# Designing a minibinder for a DUF3291 domain-containing protein

The target is a DUF3291 domain-containing protein from Actinomycetes.

Target sequence: MDGFELAQVNVARLRAPLDDPAMRGFVDALEPVHRLAEASTGFVWRLATDGGHGVCVVDDADGPAFCNVSVWRDHPTLHAFVYRGDHGRLVRARARWFVATRQPSTALWWVRAGTRPTVGDALRRLQHLRDHGPEPRAFGVRRRFTPDGRPEHR

Starting binder sequence: MDYEKQVEEFEEDYGYSVKFDEESRSFYLVKDGKTYDPDYSLSDYKDLSEEELLNLTANPILDYFVYFIEEEEK

Predicted structure:
Amino acid sequence: MDGFELAQVNVARLRAPLDDPAMRGFVDALEPVHRLAEASTGFVWRLATDGGHGVCVVDDADGPAFCNVSVWRDHPTLHAFVYRGDHGRLVRARARWFVATRQPSTALWWVRAGTRPTVGDALRRLQHLRDHGPEPRAFGVRRRFTPDGRPEHR
Amino acid sequence: MDYEKQVEEFEEDYGYSVKFDEESRSFYLVKDGKTYDPDYSLSDYKDLSEEELLNLTANPILDYFVYFIEEEEK
Repeated sequence: MDGFELAQVNVARLRAPLDDPAMRGFVDALEPVHRLAEASTGFVWRLATDGGHGVCVVDDADGPAFCNVSVWRDHPTLHAFVYRGDHGRLVRARARWFVATRQPSTALWWVRAGTRPTVGDALRRLQHLRDHGPEPRAFGVRRRFTPDGRPEHR
Repeated sequence: MDYEKQVEEFEEDYGYSVKFDEESRSFYLVKDGKTYDPDYSLSDYKDLSEEELLNLTANPILDYFVYFIEEEEK
């Protein structure tokens, strides 16, 4: 725990551009969710974007993808934010705004305390998880690792 | 990744069976004869193909179930 913090990235492909009326509910939820994260026990940092909606967007042939990066003290604190409160409600309603995906959309990895991952760093971690499955370098919530690289049991 | 394999690994690792109710289009979990409702509905996914629905189970849905189970077992 001391000396390490848990980074996460989530990439979700949007059903429509953010300025489309169909995306209004998602866009309207962004600021409240950011405030909820920032007020949560164990929150360390989140990537702030320069866009009007505070969103990191990657454009490709299939349309834009939302990218969210944050750092947390440990998995239990991230879990509490993800599962409970208004964020949990958005996770359960995600079909309204995001396209289903066959590959992992979330990756976790440990960083030395004070590290602030870039979008590029985070996307490389997600790609590593997609290519290799869960490893200490990049993992998902179903098979986690400790900071020293040992498997973690729930 | 193969949907059926991911569900099998999840069920082995966590000890819950993943069930789907076609009428409500909702997933539920079963362990030791008890039913658990993680409140995860696919009713908003009415436009998805069967293959797309299966892929949801393999990735975001199974990850969400981990959070639900860990909360239930506190």

Every structure and every change in binding described here is a computed prediction, not a measurement.

## Helices 1 and 2 of the binder

Q: What does D63N, in the binder's helix 2, do to the starting design?

A: Predicted affinity falls sharply. D63 lies against target V141 and forms a salt bridge with target R142, whereas the variant cannot be placed reliably on the target. Asparagine has nearly the shape of aspartate but no charge, which suggests that the charge matters here. The starting design remains the parent sequence.

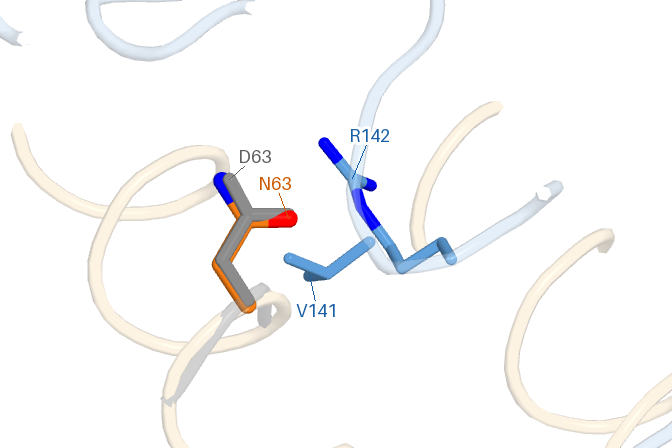
D63N laid onto the parent's pose near target V141 and R142, with the old side chain gray, the new one orange and target residues blue. Throughout, dashed lines are the polar contacts of just the one model drawn; only those that persist from model to model count as bonds in the text.

Q: How do E70H and E71D, near the end of helix 2, fare together?

A: Predicted affinity is about level. Position 70 trades a salt bridge with target R144 for contact with target H79, while the shorter acid at 71 still reaches target Y83 and R84. These changes and small shifts elsewhere may offset one another. Neither substitution is kept.

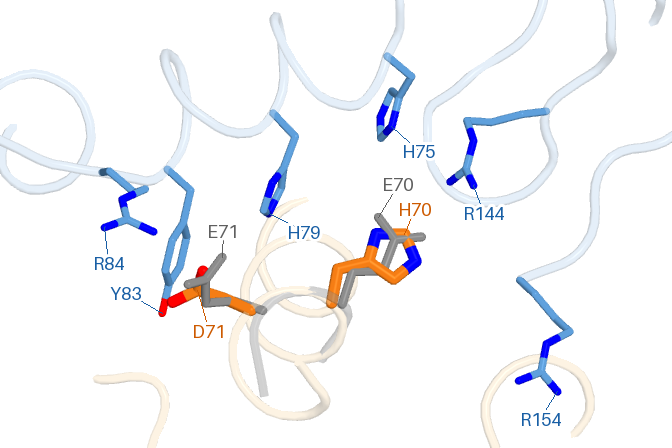
E70H and E71D with target H75, H79, Y83, R84, R144 and R154.

Q: What happens when L62V shortens a hydrophobic side chain in helix 2?

A: The modelled interaction gets weaker. L62 rests against target R142, and with valine no dependable binding arrangement emerges. Valine may be too short to cover the arginine's carbon chain, and it also suits a helix less well. L62 stays.

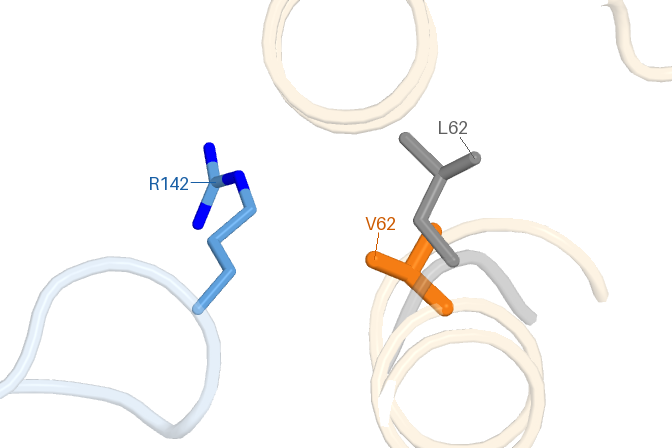
L62V beside target R142.

Q: What is the effect of E9D, which shortens an acid in helix 1?

A: It is expected to make little difference. E9 only grazes target R143, and D9 has no lasting contact, so there seems to have been little to lose. The parent sequence stands.

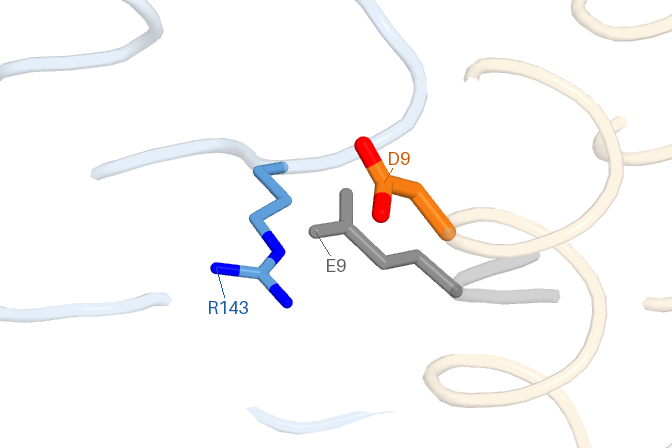
E9D near target R143.

Q: A58D adds an acid to helix 2. How does the prediction respond?

A: Predicted affinity hardly moves. A58's backbone hydrogen bond to target R142 gives way to contact with target S105. Binder T57 gains hydrogen bonds to the backbone of target T101 and R102, but other contacts go, including binder D39's salt bridge with target R92. It looks like an even trade, and A58 is retained.

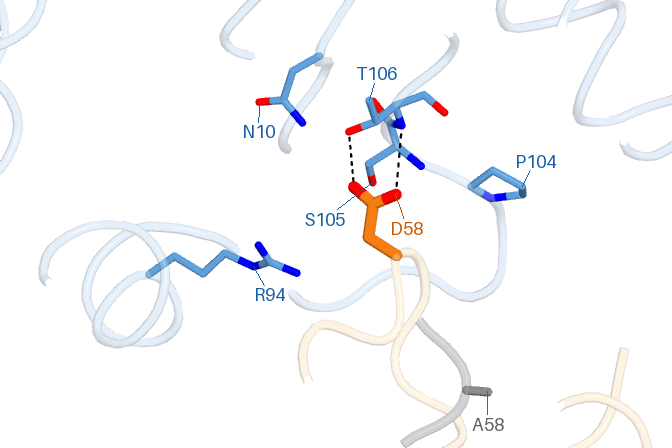
A58D, with the old binder laid onto the new pose, among target N10, R94, P104, S105 and T106.

## Along the target's stretch from V82 to R102

Q: What follows from N55D, which turns an amide into an acid early in helix 2?

A: Predicted affinity rises. N55 already touches target R102, and D55 keeps that contact while adding a salt bridge. A direct polar bond to the arginine is the likely benefit, although binder S41 and D44 also gain hydrogen bonds to the target's backbone. This variant becomes the parent sequence.

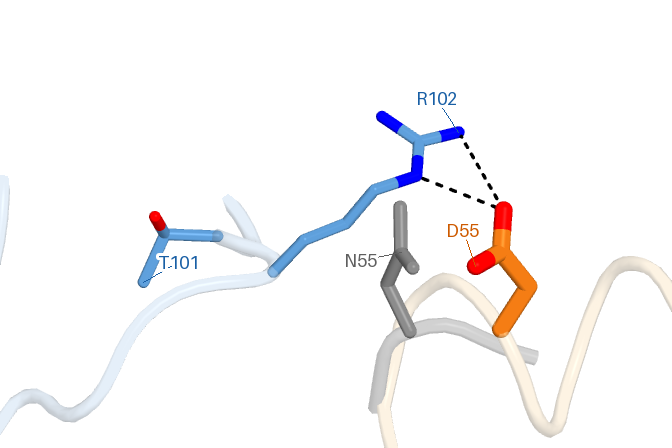
N55D with target T101 and R102.

Q: Y64R exchanges a ring in helix 2 for a positive side chain. What is the result?

A: The substitution is expected to hurt. Y64 nestles against target Y83, V91 and R92 and hydrogen bonds to R92. Arginine instead reaches target H87 and the backbone of V82. These contacts apparently cannot replace the ring's, and a positive charge may sit poorly on this arginine-rich surface. Y64 is kept.

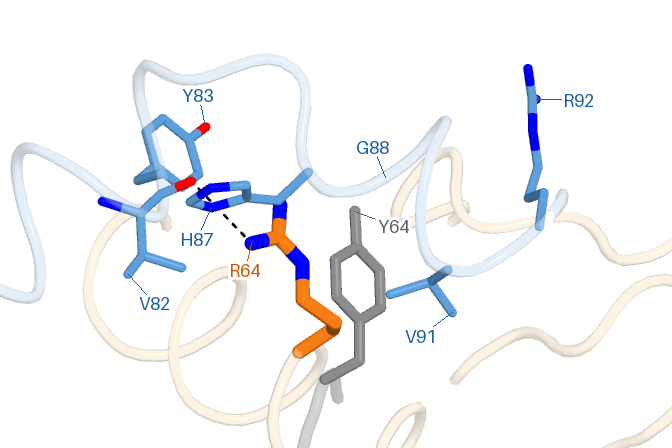
Y64R among target V82, Y83, H87, G88, V91 and R92.

Q: What comes of pairing S26E, in the binder's strand 2, with D55N in helix 2?

A: Predicted affinity falls. Position 26 has no stable target contact in either form. N55 still touches target R102 but lacks the salt bridge, and binder Y64 loses its hydrogen bond to target R92. The earlier N55D result makes the reversal the likelier cause, though S26E is not tested alone. Both are discarded.

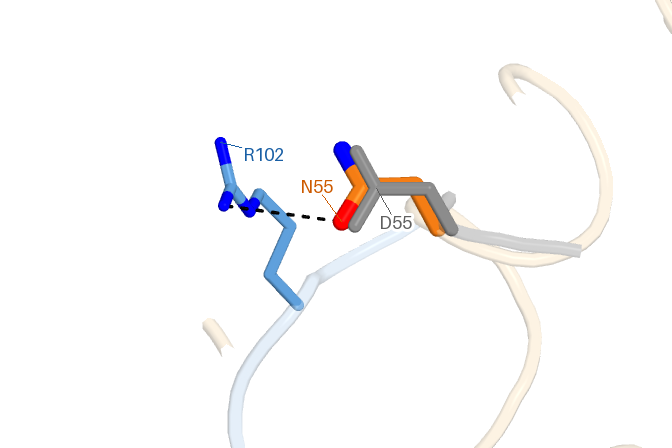
D55N beside target R102.

Q: How does T57W, which puts a large ring system into helix 2, turn out?

A: The modelled interaction gets stronger. T57 has no consistent partner in the parent sequence, whereas tryptophan spreads over target R94, A95 and A100. Small alanines and an arginine's carbon chain plausibly offer a good bed for a broad, flat ring. Some contacts made by the binder's loop also rearrange. W57 joins D55 in the parent sequence.

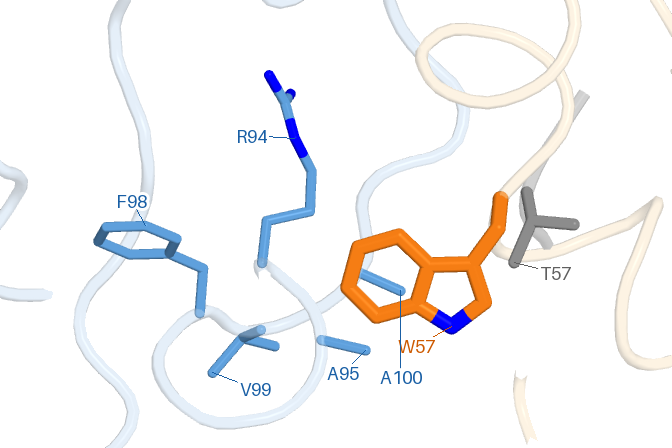
T57W with target R94, A95, F98, V99 and A100.

Q: What do L42A, in the binder's loop, and L53I, in helix 2, do together?

A: The pair is expected to help. L42 only brushes target A95, A42 makes no regular contact, and neither residue at 53 engages the target, so direct contacts do not explain the gain. Elsewhere, binder W57 now reaches target F98 and binder D44 settles against target R96, while some other contacts fade. The effect may be indirect, and neither substitution can be credited alone. Both enter the parent sequence.

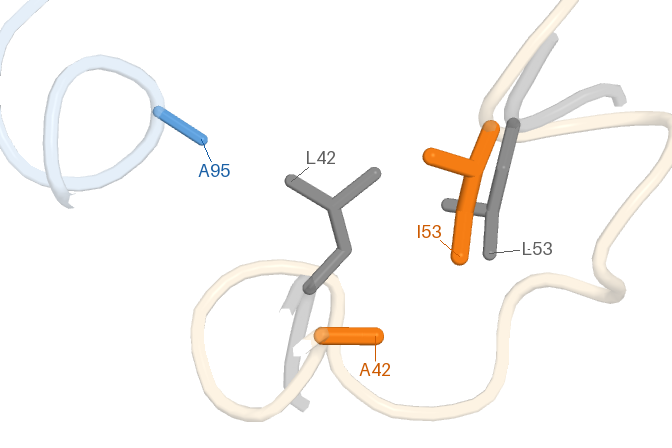
L42A and L53I with target A95.

## The middle and end of helix 2

Q: L62W enlarges a side chain midway along helix 2. What does this do?

A: Predicted affinity drops steeply. Leucine leans on target R142, but the tryptophan variant has no trustworthy placement. Taken with L62V, this suggests a position that needs leucine's size and shape, since hydrophobic character alone is not enough. The parent sequence is unchanged.

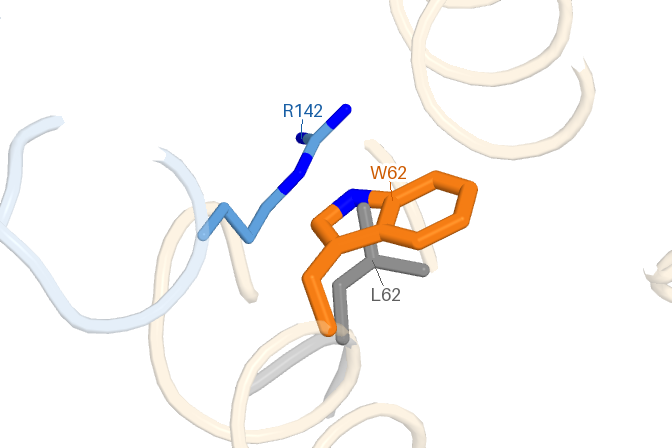
L62W next to target R142.

Q: What happens when E71R and E73Q replace two acids at the end of helix 2?

A: The modelled interaction weakens. E71 lies against target Y83, while R71 merely skims target H79, and Q73 gives up E73's salt bridge with target R154. Binder Y67 and F68 also lose contacts. A shift toward positive charge probably suits this basic surface poorly, but the two effects cannot be separated. Both glutamates stay.

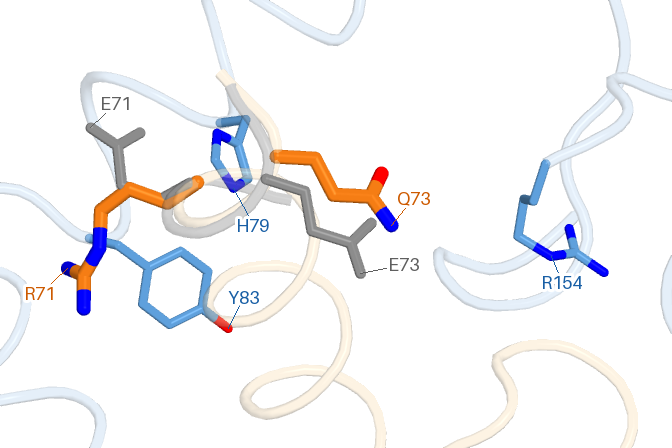
E71R and E73Q with target H79, Y83 and R154.

Q: How does the design respond to F68N, a small polar residue in place of a helix 2 ring?

A: This is expected to hurt badly. F68 sits against target Y83, and asparagine finds no lasting partner. Neighbouring binder Y67 also leaves target V82 and V141 and picks up R84, so F68 may both cover Y83 and help seat the helix. F68 is retained.

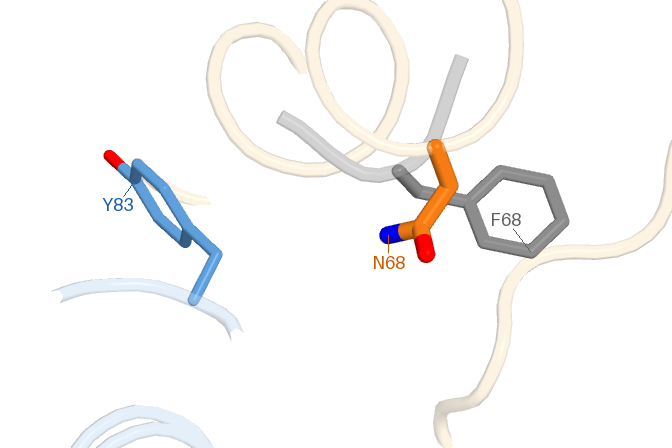
F68N beside target Y83.

## The binder's loop and the helices on either side

Q: What is the outcome of D55Y, which swaps an acid in helix 2 for an aromatic residue?

A: Predicted affinity stays about the same. Tyrosine replaces the salt bridge to target R102 with a hydrogen bond and close contact to the same arginine, while binder W57 loses target F98. Aspartate and tyrosine each make a polar bond that asparagine lacks here, which may explain why either serves. The parent sequence keeps D55.

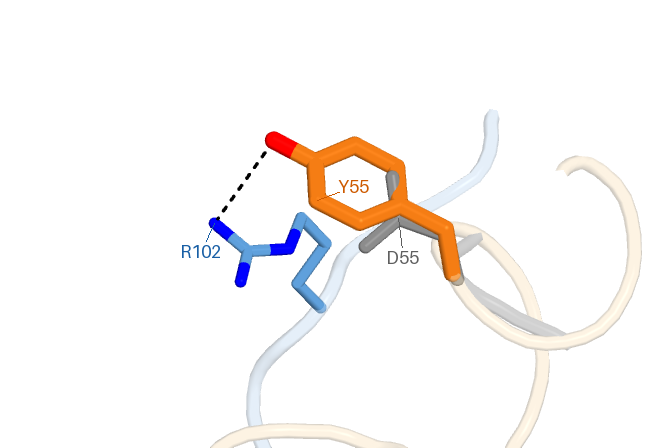
D55Y with target R102.

Q: What does P38Y do in the binder's loop?

A: The modelled interaction gets much weaker. P38 has only a glancing contact with target R92, and Y38 has no persistent one, so local contacts hardly account for the size of the loss. Binder W57, N59 and Y67 all lose contacts farther away, hinting that proline's rigidity helps organize the interface. P38 stays.

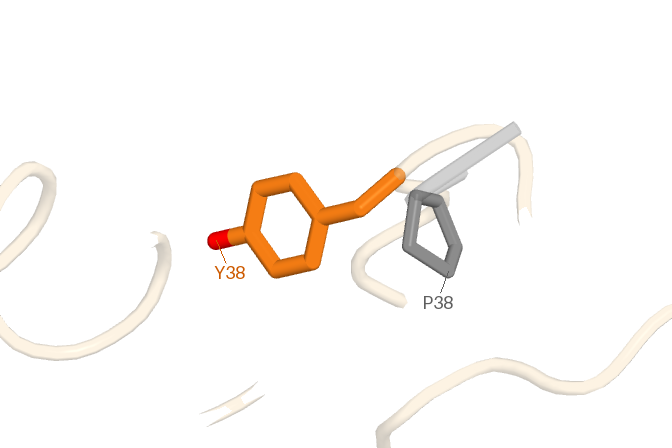
P38Y, with no target residue close enough to be drawn.

Q: How do Y14F, in helix 1, and Y45H, in the loop, fare as a pair?

A: Little change in binding is predicted. F14 still lies against target R142 and R154, though it lacks the hydroxyl that bonds to R142's backbone. H45 meets target A95 more lightly than Y45 does, and binder W57 slips off target F98. These losses appear tolerable, but the pair is not carried forward.

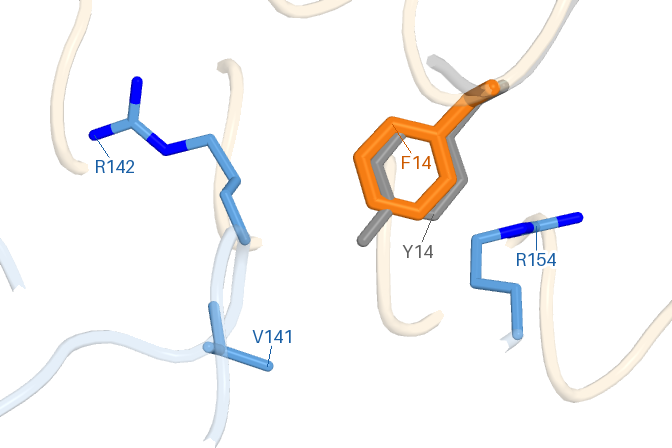
Y14F with target V141, R142 and R154.

Q: What results from combining D39L in the loop with L56A in helix 2?

A: Predicted affinity falls. D39 holds target R92 through a salt bridge and a backbone hydrogen bond, and leucine keeps neither. L56 covers target A100, while alanine scarcely reaches A100 and T101. Binder Y64 also loses its hydrogen bond to R92. Either substitution, or both, could be responsible, and neither is kept.

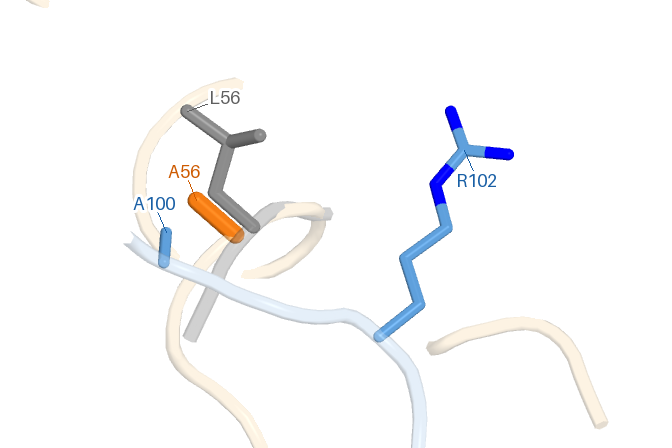
L56A near target A100 and R102.

Q: What do P60F and L62E, both midway along helix 2, do together?

A: They are expected to hurt severely. P60 fits against target R94 and L62 against target R142, but the variant yields no reliable complex. Phenylalanine might crowd the site or alter the backbone, and glutamate might fail to reproduce leucine's fit despite its complementary charge. Their shares of the loss are unknown, and the parent sequence stands.

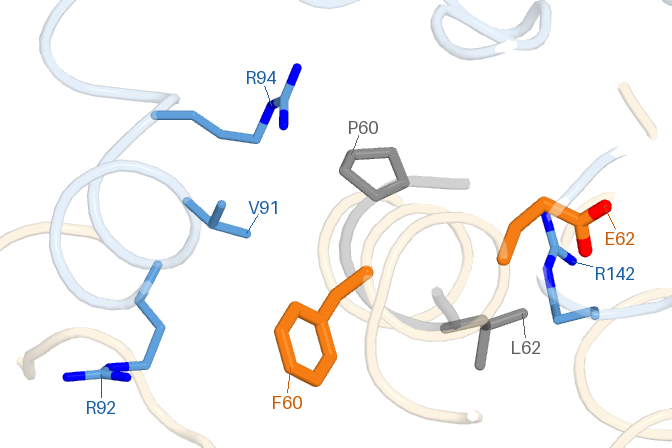
P60F and L62E laid onto the parent's pose, with target V91, R92, R94 and R142.

## The whole interface

The best design carries L42A, L53I, N55D and T57W. Its predicted affinity is far higher than the starting design's, and its interface is modelled with confidence.

Final binder sequence: MDYEKQVEEFEEDYGYSVKFDEESRSFYLVKDGKTYDPDYSASDYKDLSEEEILDLWANPILDYFVYFIEEEEK

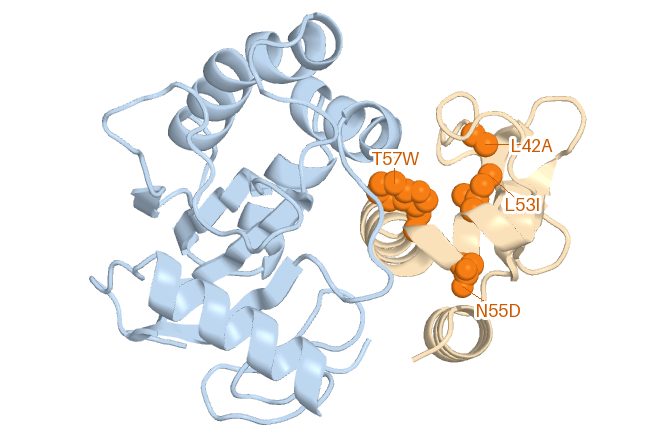
The final complex, with the target pale blue, the binder pale orange and side chains that differ from the start as orange spheres.

The predictions favor a binder that meets this target's arginines with well-placed acids. The clearest case is binder D63 opposite target R142. Binder D39, D44, E70 and E73 pair with target R92, R96, R144 and R154 respectively, though none is tested alone. Position 55 does best with a side chain that bonds to target R102, whether aspartate or tyrosine. An extra acid at 58 brings no predicted gain.

They also favor broad nonpolar contact from helix 2: tryptophan at 57 over the target's R94 to A100 stretch, aromatic rings at 64 and 68 around target Y83, and leucine at 62 against target R142. Binder Y67 shares the Y83 patch but is never varied. Proline is preferred to tyrosine at 38, perhaps for the shape it gives the loop.

On these predictions, the things to avoid are neutralizing D63, shrinking or enlarging L62, replacing the rings at 64 and 68 with polar or positive side chains, and removing the acids at 71 and 73 together.